# Shaping a minibinder against a bacterial oxidoreductase

The target is a bacterial protein containing an NADP-dependent oxidoreductase domain. Its binding site combines a β-strand available for backbone pairing with a neighbouring, partly hydrophobic surface of strands and helices.

Target sequence: MTSTIEYQGREHTEWALTEGYESVLEVKREGRIGGVSFGIYPVDLWVRILSSLDVDAGLVHNHYCLNDTRMTELLPIAEAKGIGIINGSPFASALLTDRGPADWHPASAQDRATFKTAADFCRKQGSSIAKLALQFASQNRCLPTTLFSSANPESVRRNVEWHQEPVDLQLVAEVLKLLRPVRDKQWDY

Starting binder, 66 residues: MKVKVFIHYDEKGNIEYFELKKGDKTIYIVLLNRRLSKRFKKFLFDLFSDNSKGLEDFFDFFEKNS

The predicted pose of the binder on its target:
């Protein structure tokens, strides 16, 4: 059995990283669980977790995708401690799709319009922002494993095919320019 | 409800994806650019050797977010 601490808003997560973590670590020391992992969003919490806690695995949300590359700040720390981290959000919580994110997503109307402009640009070029997002997140061999999930086998096959195809670097460069207003933006949940 | 896990390997023997089944529902969890550390591989093995509530919560999380 393993235990994973998931992000549930900053206030709850701050408590979890102190009192909650100590409880889970005690259970691990007793041999009742084999490992402790984290699924965390804020970059500053990740720096604290990797630097100060005993971590077996981590799912880093939203920090290696077209609009955010701050996972690169975490890699030296994780490598030095032998901690396995995974990039779990190639589509940035659906911001990097033609459909866009759910209504509960905290991105403002202006931020959503910025992502939509980039998505529309990709469509006009005969591509899709989701294709570019998947390729950008997953094709750099120097970065951690990228994970995605789907209930739809056709979406799985399409995403795997995208991963295997060469990326249009000029289109990426244009999309990065369009996404500049939201570059490395961290939304408050 | 019990979750069944099927591990699919590529021709080199590396894990390619997981197929999780709960009743008539299926979720695929796919790994790309598979640079997995020994520590992370052990974590995954321990997770999927668990035949209890941990797997059910894992399935529900990915079903909700897929």
């Amino acid at each position: 059995m393993t235990s994973t601490i998931e992000y549930q808003g900053r206030e709850h997560t701050e408590w979890a990283l102190t009192e909650g973590y100590e409880s889970v670590l005690e259970v691990k020391r007793e041999g009742r669980i084999g490992g402790v992992s984290f699924g965390i969003y804020p970059v500053d919490l990740w720096v604290r977790i990797l630097s100060s806690l005993d971590v077996d695995a981590g799912l880093v949300h939203n920090h290696y995708c077209l609009n955010d590359t701050r996972m690169t700040e975490l890699l030296p720390i994780a490598e030095a401690k032998g901690i396995g981290i995974i990039n779990g959000s190639p589509f940035a919580s659906a911001l990097l799709t033609d459909r866009g994110p759910a209504d509960w997503h905290p991105a403002s109307a202006q931020d959503r319009a910025t992502f939509k402009t980039a998505a529309d640009f990709c469509r006009k070029q005969g591509s899709s922002i989701a294709k570019l997002a998947l390729q950008f997140a997953s094709q750099n061999r120097c970065l951690p494993t990228t994970l995605f999930s789907s209930a739809n086998p056709e979406s799985v096959r399409r995403n795997v095919e995208w991963h295997q195809e060469p990326v249009d670097l000029q289109l990426v460069a244009e999309v990065l320019k369009l996404l500049r207003p939201v570059r490395d933006k961290q939304w408050d949940y | 409800m019990k979750v069944k896990v099927f591990i699919h390997y590529d021709e080199k023997g590396n894990i390619e994806y997981f197929e999780l089944k709960k009743g008539d529902k299926t979720i695929y969890i796919v790994l790309l650019n598979r640079r997995l550390s020994k520590r992370f591989k052990k974590f995954l093995f321990d997770l999927f050797s668990d035949n209890s509530k941990g797997l059910e919560d894992f399935f529900d999380f990915f079903e909700k977010n897929s």

All structures and binding outcomes here are computational predictions, not measurements.

The binder's third strand initially pairs with the target through backbone hydrogen bonds from Tyr28, Val30 and Leu32 to target Ser150, Phe148 and Thr146, respectively. On the binder's first helix, Phe40 and Phe43 pack around target Ala57, while Arg39 forms salt bridges with target Asp54 and Asp56. Each round makes a mutation in the parent sequence, the best binder so far, and is judged against that parent.

## The pairing strand and the region near the target's N terminus

Round 1 introduces Leu31Pro, and predicted binding is reduced. In the third strand, leucine packs against target Thr145 and Leu147. Proline instead lies against target Phe148 and His163, with a backbone hydrogen bond to Thr145, and binder Val30 loses contact with target Val156. Proline has no amide hydrogen and restricts the backbone, which probably suits a pairing strand poorly.

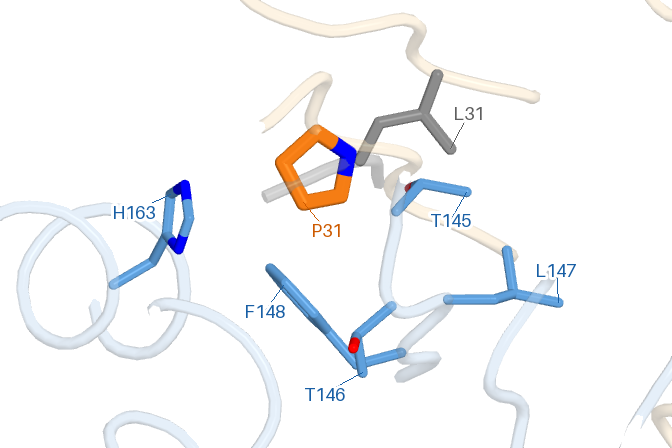
Leu31Pro near target Thr145, Leu147, Phe148 and His163, with the old side chain in gray, the new one in orange and target residues in blue. Each close-up shows one of several predicted models, with close polar atoms joined by dashes; the discussion ignores those that don't recur across predictions.

In round 2, Asp50His leaves predicted binding unchanged. The aspartate, in a binder loop, rests against target Met1, which histidine only grazes. This peripheral contact seems to contribute little, and the parent keeps aspartate.

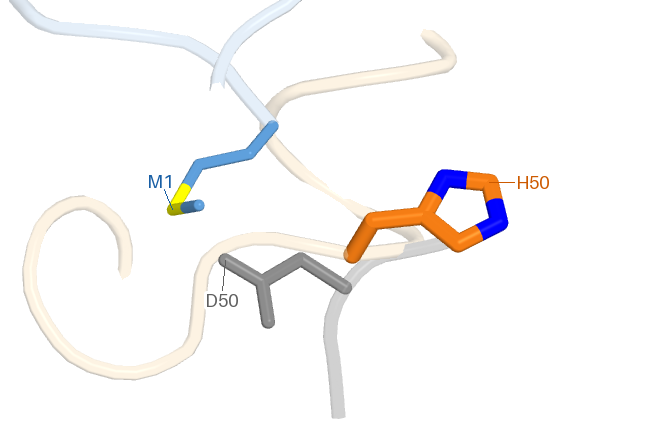
Asp50His beside target Met1.

Round 3 tests Asn33Glu, with a neutral predicted effect. At the end of the third strand, asparagine donates hydrogen bonds to the backbone of target Asn140 and Leu143. A charged glutamate side chain cannot do this and makes only glancing contacts. Binder Leu32 and Arg35 exchange or gain hydrogen bonds with the nearby target backbone, which may compensate. Asparagine stays.

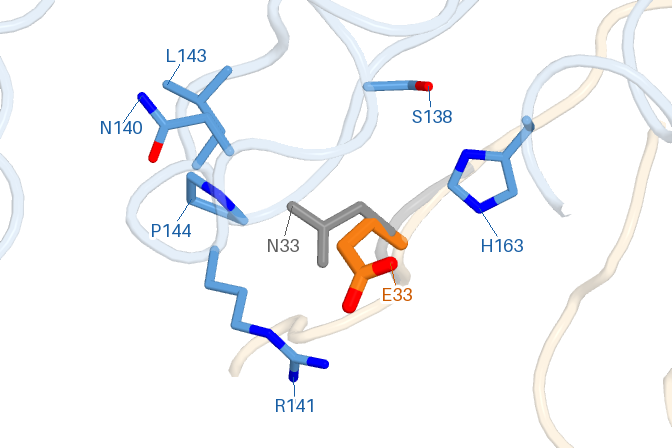
Asn33Glu near target Ser138, Asn140, Leu143 and Pro144.

Computed binding holds steady with Asp46Asn in round 4. Both side chains, on the first helix, merely brush target Met1, Thr2 and Gly34. The negative charge has no evident partner here, so removing it plausibly costs little. The mutation is not kept.

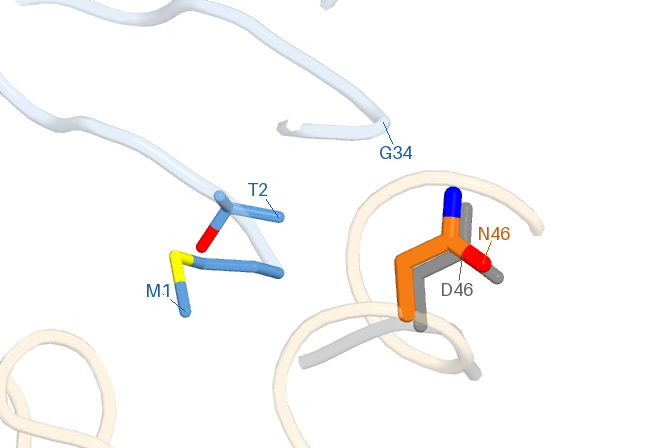
Asp46Asn near target Met1, Thr2 and Gly34.

Round 5 brings Leu31Lys, which is predicted to impair binding. Leucine's packing on target Thr145 and Leu147 gives way to a backbone pairing with Thr146 and contact with Phe148. The binder shifts, and its Tyr28 loses both the pairing with target Ser150 and the packing on Pro153. Together with the proline result, this suggests that position 31 needs a side chain that is both hydrophobic and comfortable in a strand.

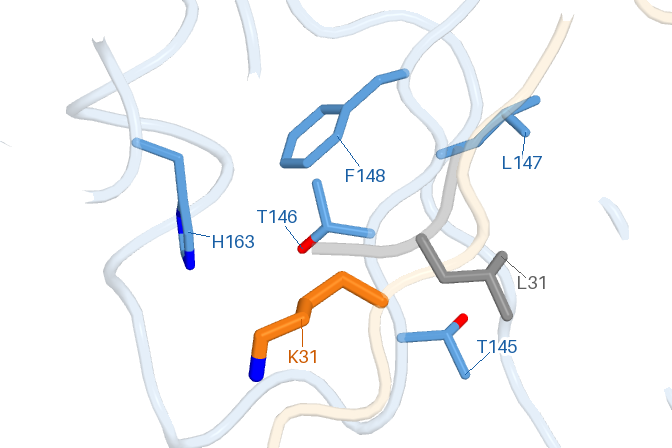
Leu31Lys near target Thr145, Thr146, Leu147 and Phe148.

For Ile29Leu in round 6, predicted binding is unchanged. This strand residue trades packing on target Leu147 for packing on Ser149, while binder Phe62 gains contact with target Leu59. The isomers are alike in size and hydrophobicity, which may explain the tolerance. The parent retains isoleucine.

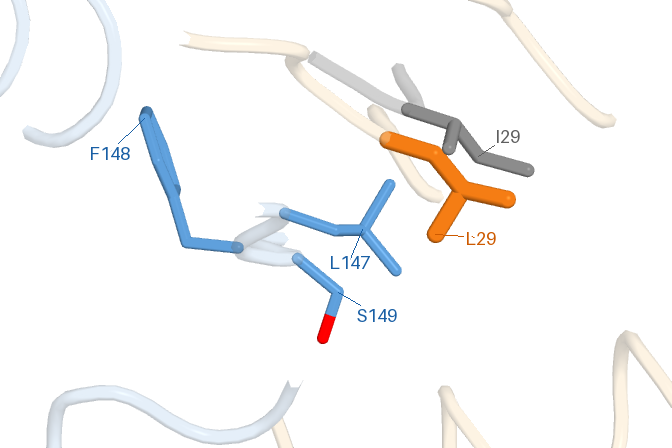
Ile29Leu beside target Leu147, Phe148 and Ser149.

## The second helix and nearby parts of the interface

Round 7 makes Phe58Leu, and computed binding goes up. Neither side chain, on the second helix, touches the target consistently. Elsewhere, binder Arg35 moves a hydrogen bond from the backbone of target Cys142 to that of Arg141, approaching that residue's like charge. The same hydrogen-bond exchange occurs in round 6 without benefit, so the contacts do not explain the gain. A smaller side chain might let the helix settle differently. Leu58 enters the parent sequence.

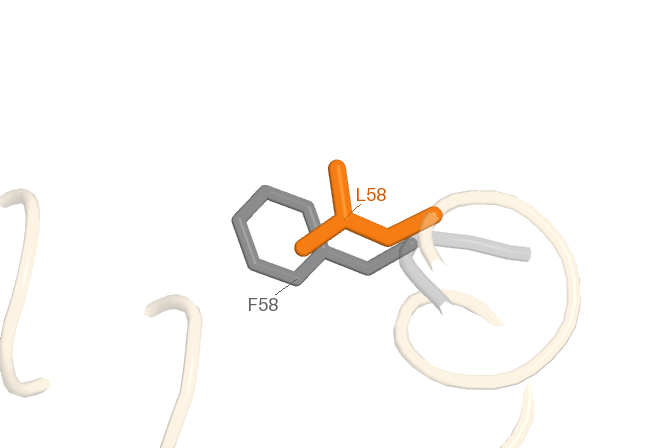
Phe58Leu, with no target residue close enough to be drawn.

Asp57Glu, in round 8, has no appreciable predicted effect. The mutation lengthens an acidic side chain on the second helix, and neither version makes a lasting contact with the target. Aspartate remains.

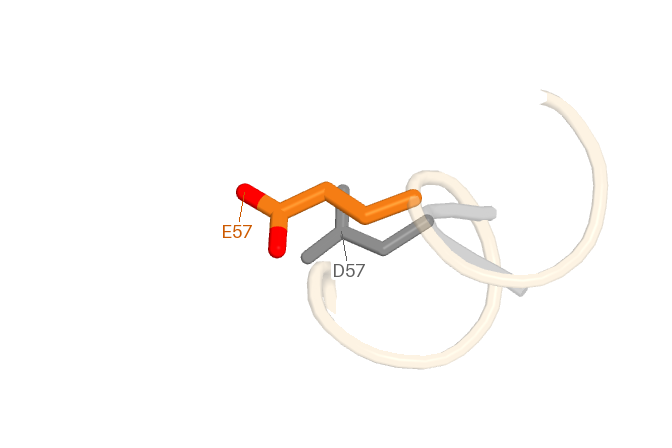
Asp57Glu, with no target residue near enough to be shown.

With Leu32Phe in round 9, computed binding goes down. Leucine sits among target Leu134, Ser138, Phe148 and His163 while its backbone pairs with Thr146. Phenylalanine leaves this pocket, packing on target Thr145 and making a backbone hydrogen bond to His163. The binder shifts, and its Tyr28 no longer pairs with target Ser150. The rigid ring is probably too bulky for the space that leucine fills.

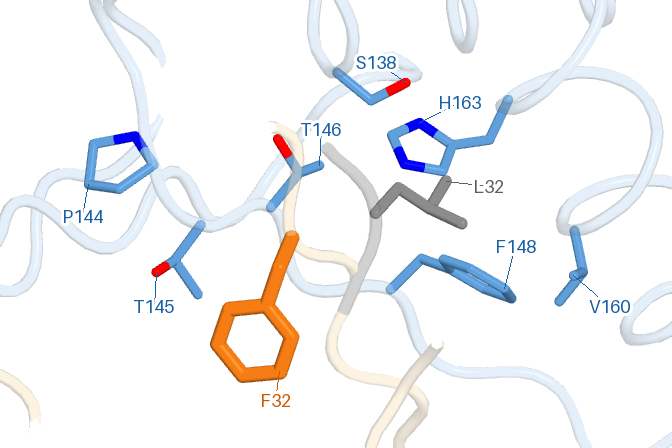
Leu32Phe near target Ser138, Thr145, Phe148 and His163.

Round 10 tries Phe61Tyr, and predicted binding stays level. On the second helix, phenylalanine packs against target His61. Tyrosine keeps that contact, adds a hydrogen bond to the histidine and also packs on target Leu59. The new bond may only repay the cost of taking the hydroxyl out of water. Phenylalanine is retained.

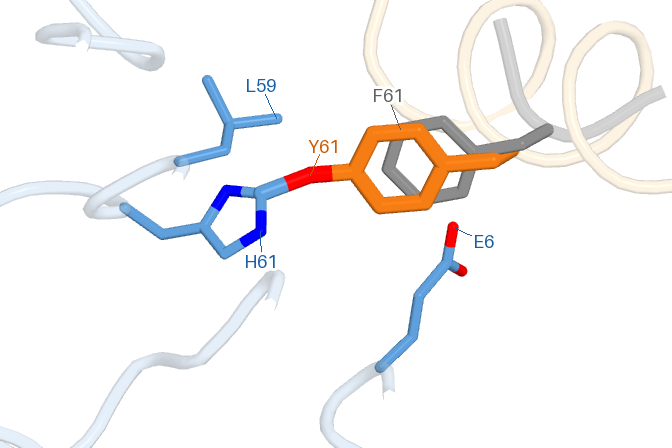
Phe61Tyr beside target Leu59 and His61.

The predicted effect of Asn51Asp in round 11 is neutral. This loop asparagine lightly touches target Met1, and aspartate has no persistent contact. Binder Arg39 also loses its packing on target Asp56, apparently at little cost. The parent is unaltered.

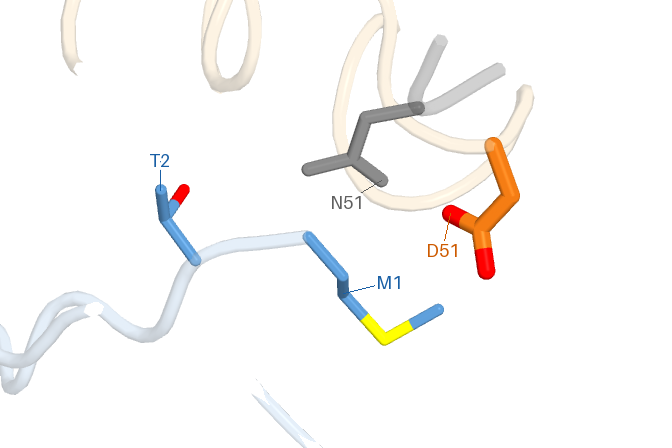
Asn51Asp near target Met1 and Thr2.

## The strand against the target's Ser138 to Phe148 segment

Round 12 tests Asn33Phe, and the predicted effect is negative. Asparagine's hydrogen bonds to the backbone of target Asn140 and Leu143 disappear. Phenylalanine packs on target Arg141, and its backbone bonds to Thr145. Glutamate loses the same bonds without penalty, so their loss cannot be the whole explanation. A large nonpolar ring may be harder to accommodate beside this polar backbone than a flexible polar chain.

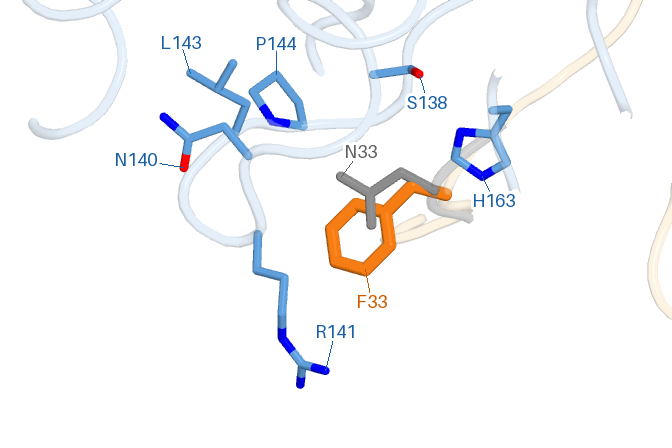
Asn33Phe near target Asn140, Arg141 and Leu143.

In round 13, Val30Ala is predicted to impair binding severely. Valine packs on target Phe148 and Val156. Alanine keeps the backbone pairing and some packing with Phe148 but no longer reaches Val156. The likely cost is a gap in the hydrophobic interface, compounded by alanine's weaker preference for strands. Backbone pairing alone appears insufficient.

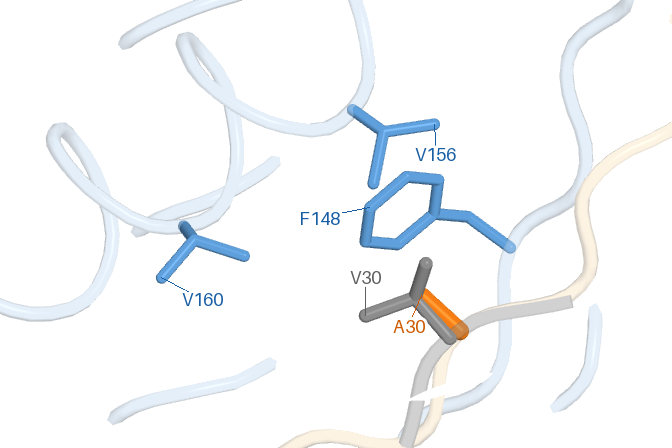
Val30Ala near target Phe148, Val156 and Val160.

Predicted binding is improved by Asn33His in round 14. Like asparagine, histidine hydrogen bonds to the backbone of target Asn140 and Leu143, but it also reaches that of Ser138 and Thr146. It packs against target Ser138 and the stretch from Leu143 to Thr146, and its own backbone bonds to Arg141 and Pro144. Imidazole offers a flat packing surface together with hydrogen bonding, a combination that asparagine, glutamate and phenylalanine do not match.

The binder also shifts. Its Ile27 replaces Tyr28 as the partner of target Ser150, so the strand pairing slides by one residue, and its Tyr17 gains contact with target Val160. Shifts also accompany Leu31Lys and Leu32Phe, so the gain probably depends on how well histidine anchors this arrangement. His33 joins Leu58 in the parent sequence.

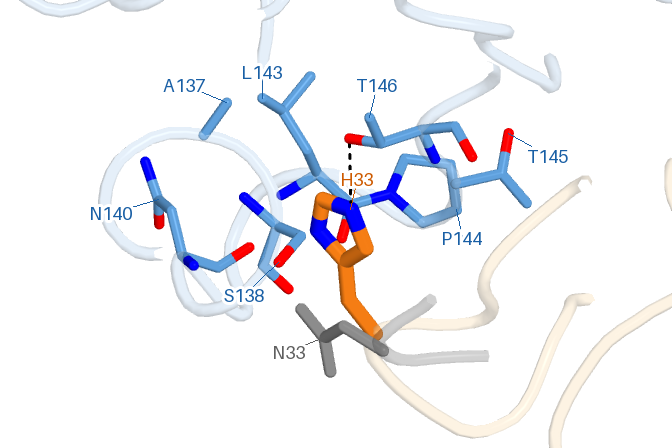
Asn33His among target Ser138, Asn140, Leu143, Pro144 and Thr146.

## The helical face and the start of the pairing strand

Round 15 introduces Gly54Ser, and computed binding goes down. Glycine, in the second helix, only skims target Thr2. Serine hydrogen bonds to that residue's backbone, but binder Leu58 loses the packing on target Leu147 that it has in the current parent. Even a small side chain may nudge the helix away from a more valuable hydrophobic contact. Glycine stays.

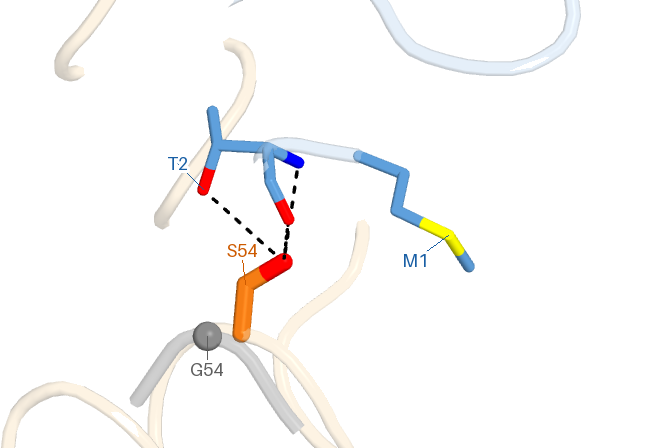
Gly54Ser beside target Met1 and Thr2.

Asp50Lys, in round 16, has a negative predicted effect. In this parent the loop aspartate has no stable target contact, and lysine just grazes target Met1. Farther away, binder Phe62 loses its packing on target Ile86. Local contacts do not account for the result. Since histidine is tolerated in an earlier parent, a full charge reversal may be what disturbs the binder.

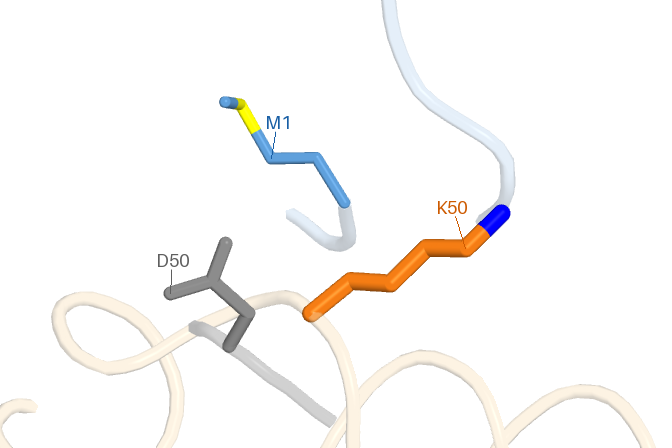
Asp50Lys near target Met1.

Round 17 makes Ile27Met, and predicted binding is reduced. Isoleucine pairs with target Ser150 and packs on Pro153 and Val156, whereas methionine lies against Ser149, Ser150 and Ala151. Binder Tyr28 resumes its original pairing with target Ser150, and binder Ile29 loses its pairing with target Phe148. The strand thus slips back toward its earlier alignment, suggesting that β-branched isoleucine holds the newer one better than flexible methionine does.

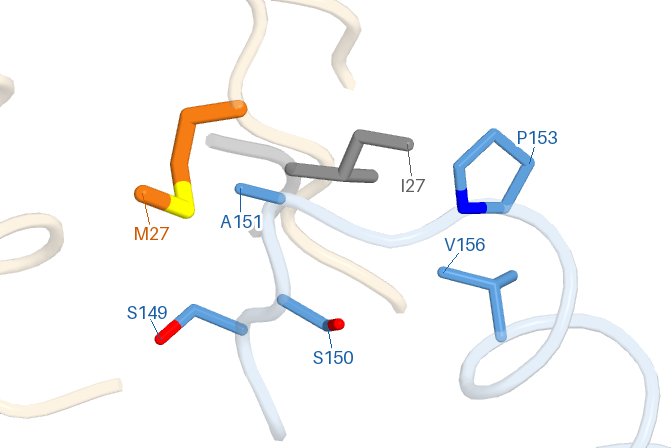
Ile27Met near target Ser149, Ser150, Ala151, Pro153 and Val156.

With Leu47Phe in round 18, computed binding goes down sharply. Leucine, on the first helix, makes only slight contact with target Thr2. Phenylalanine packs on target Ile86, as binder Leu44 now does too. However, binder Ile27 loses target Pro153 and Val156, and binder Leu32 loses its packing on target Thr145. The larger ring may reposition the helix at the strand's expense. Leucine is kept.

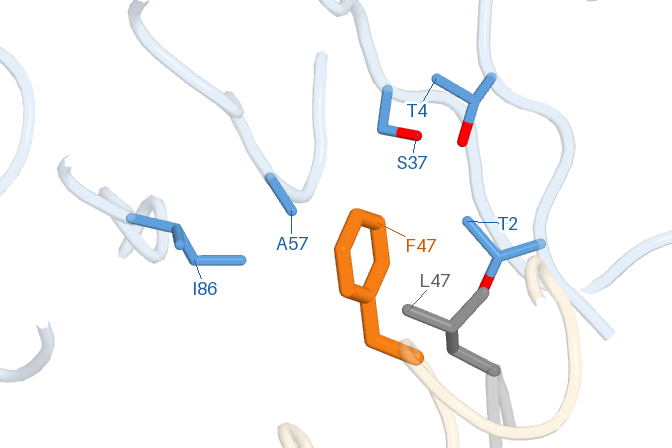
Leu47Phe near target Thr2, Ser37, Ala57 and Ile86.

## The interface as a whole

The best design carries Asn33His/Phe58Leu. Its predicted binding is improved over the starting binder, and its interface is modelled with confidence.

Final sequence: MKVKVFIHYDEKGNIEYFELKKGDKTIYIVLLHRRLSKRFKKFLFDLFSDNSKGLEDLFDFFEKNS

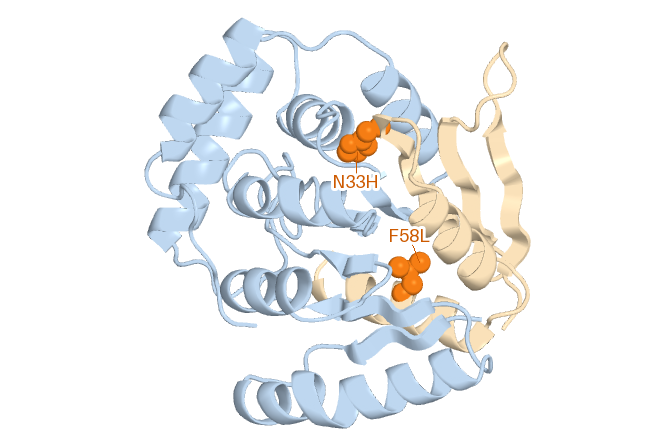
The final complex, with the target in pale blue, the binder in pale orange and the side chains that differ from the start as orange spheres.

The predictions favor a binder that pairs a strand with target Thr146, Phe148 and Ser150 and supports that pairing with well-fitted hydrophobic side chains. In the final alignment, binder Ile27 and Ile29 cover target Val156, Leu31 meets target Phe148 and His163, and Val30 packs on target Thr145 and Leu147. At binder position 33, the preferred residue is histidine, which can both pack and hydrogen bond within the target's Ser138 to Thr146 segment.

The helices supply the rest of the modelled interface. Binder Phe40 and Phe43 cover the patch around target Ala57, and binder Arg39 offers positive charge to target Asp54 and Asp56, although no round tests these positions. Binder Leu58, Phe61 and Phe62 pack around target Leu59, with leucine favored over phenylalanine at 58 and either phenylalanine or tyrosine accepted at 61.

Along the binder's strand, the predictions argue against methionine at 27, alanine at 30, proline or lysine at 31, and phenylalanine at 32 or 33, bearing in mind that positions 30 to 32 are tested only in the earlier alignment. Elsewhere they disfavor phenylalanine at 47, lysine at 50 and serine at 54. Conservative polar changes at the margins make little predicted difference, and a new contact is a poor trade when it disturbs the hydrophobic packing already in place.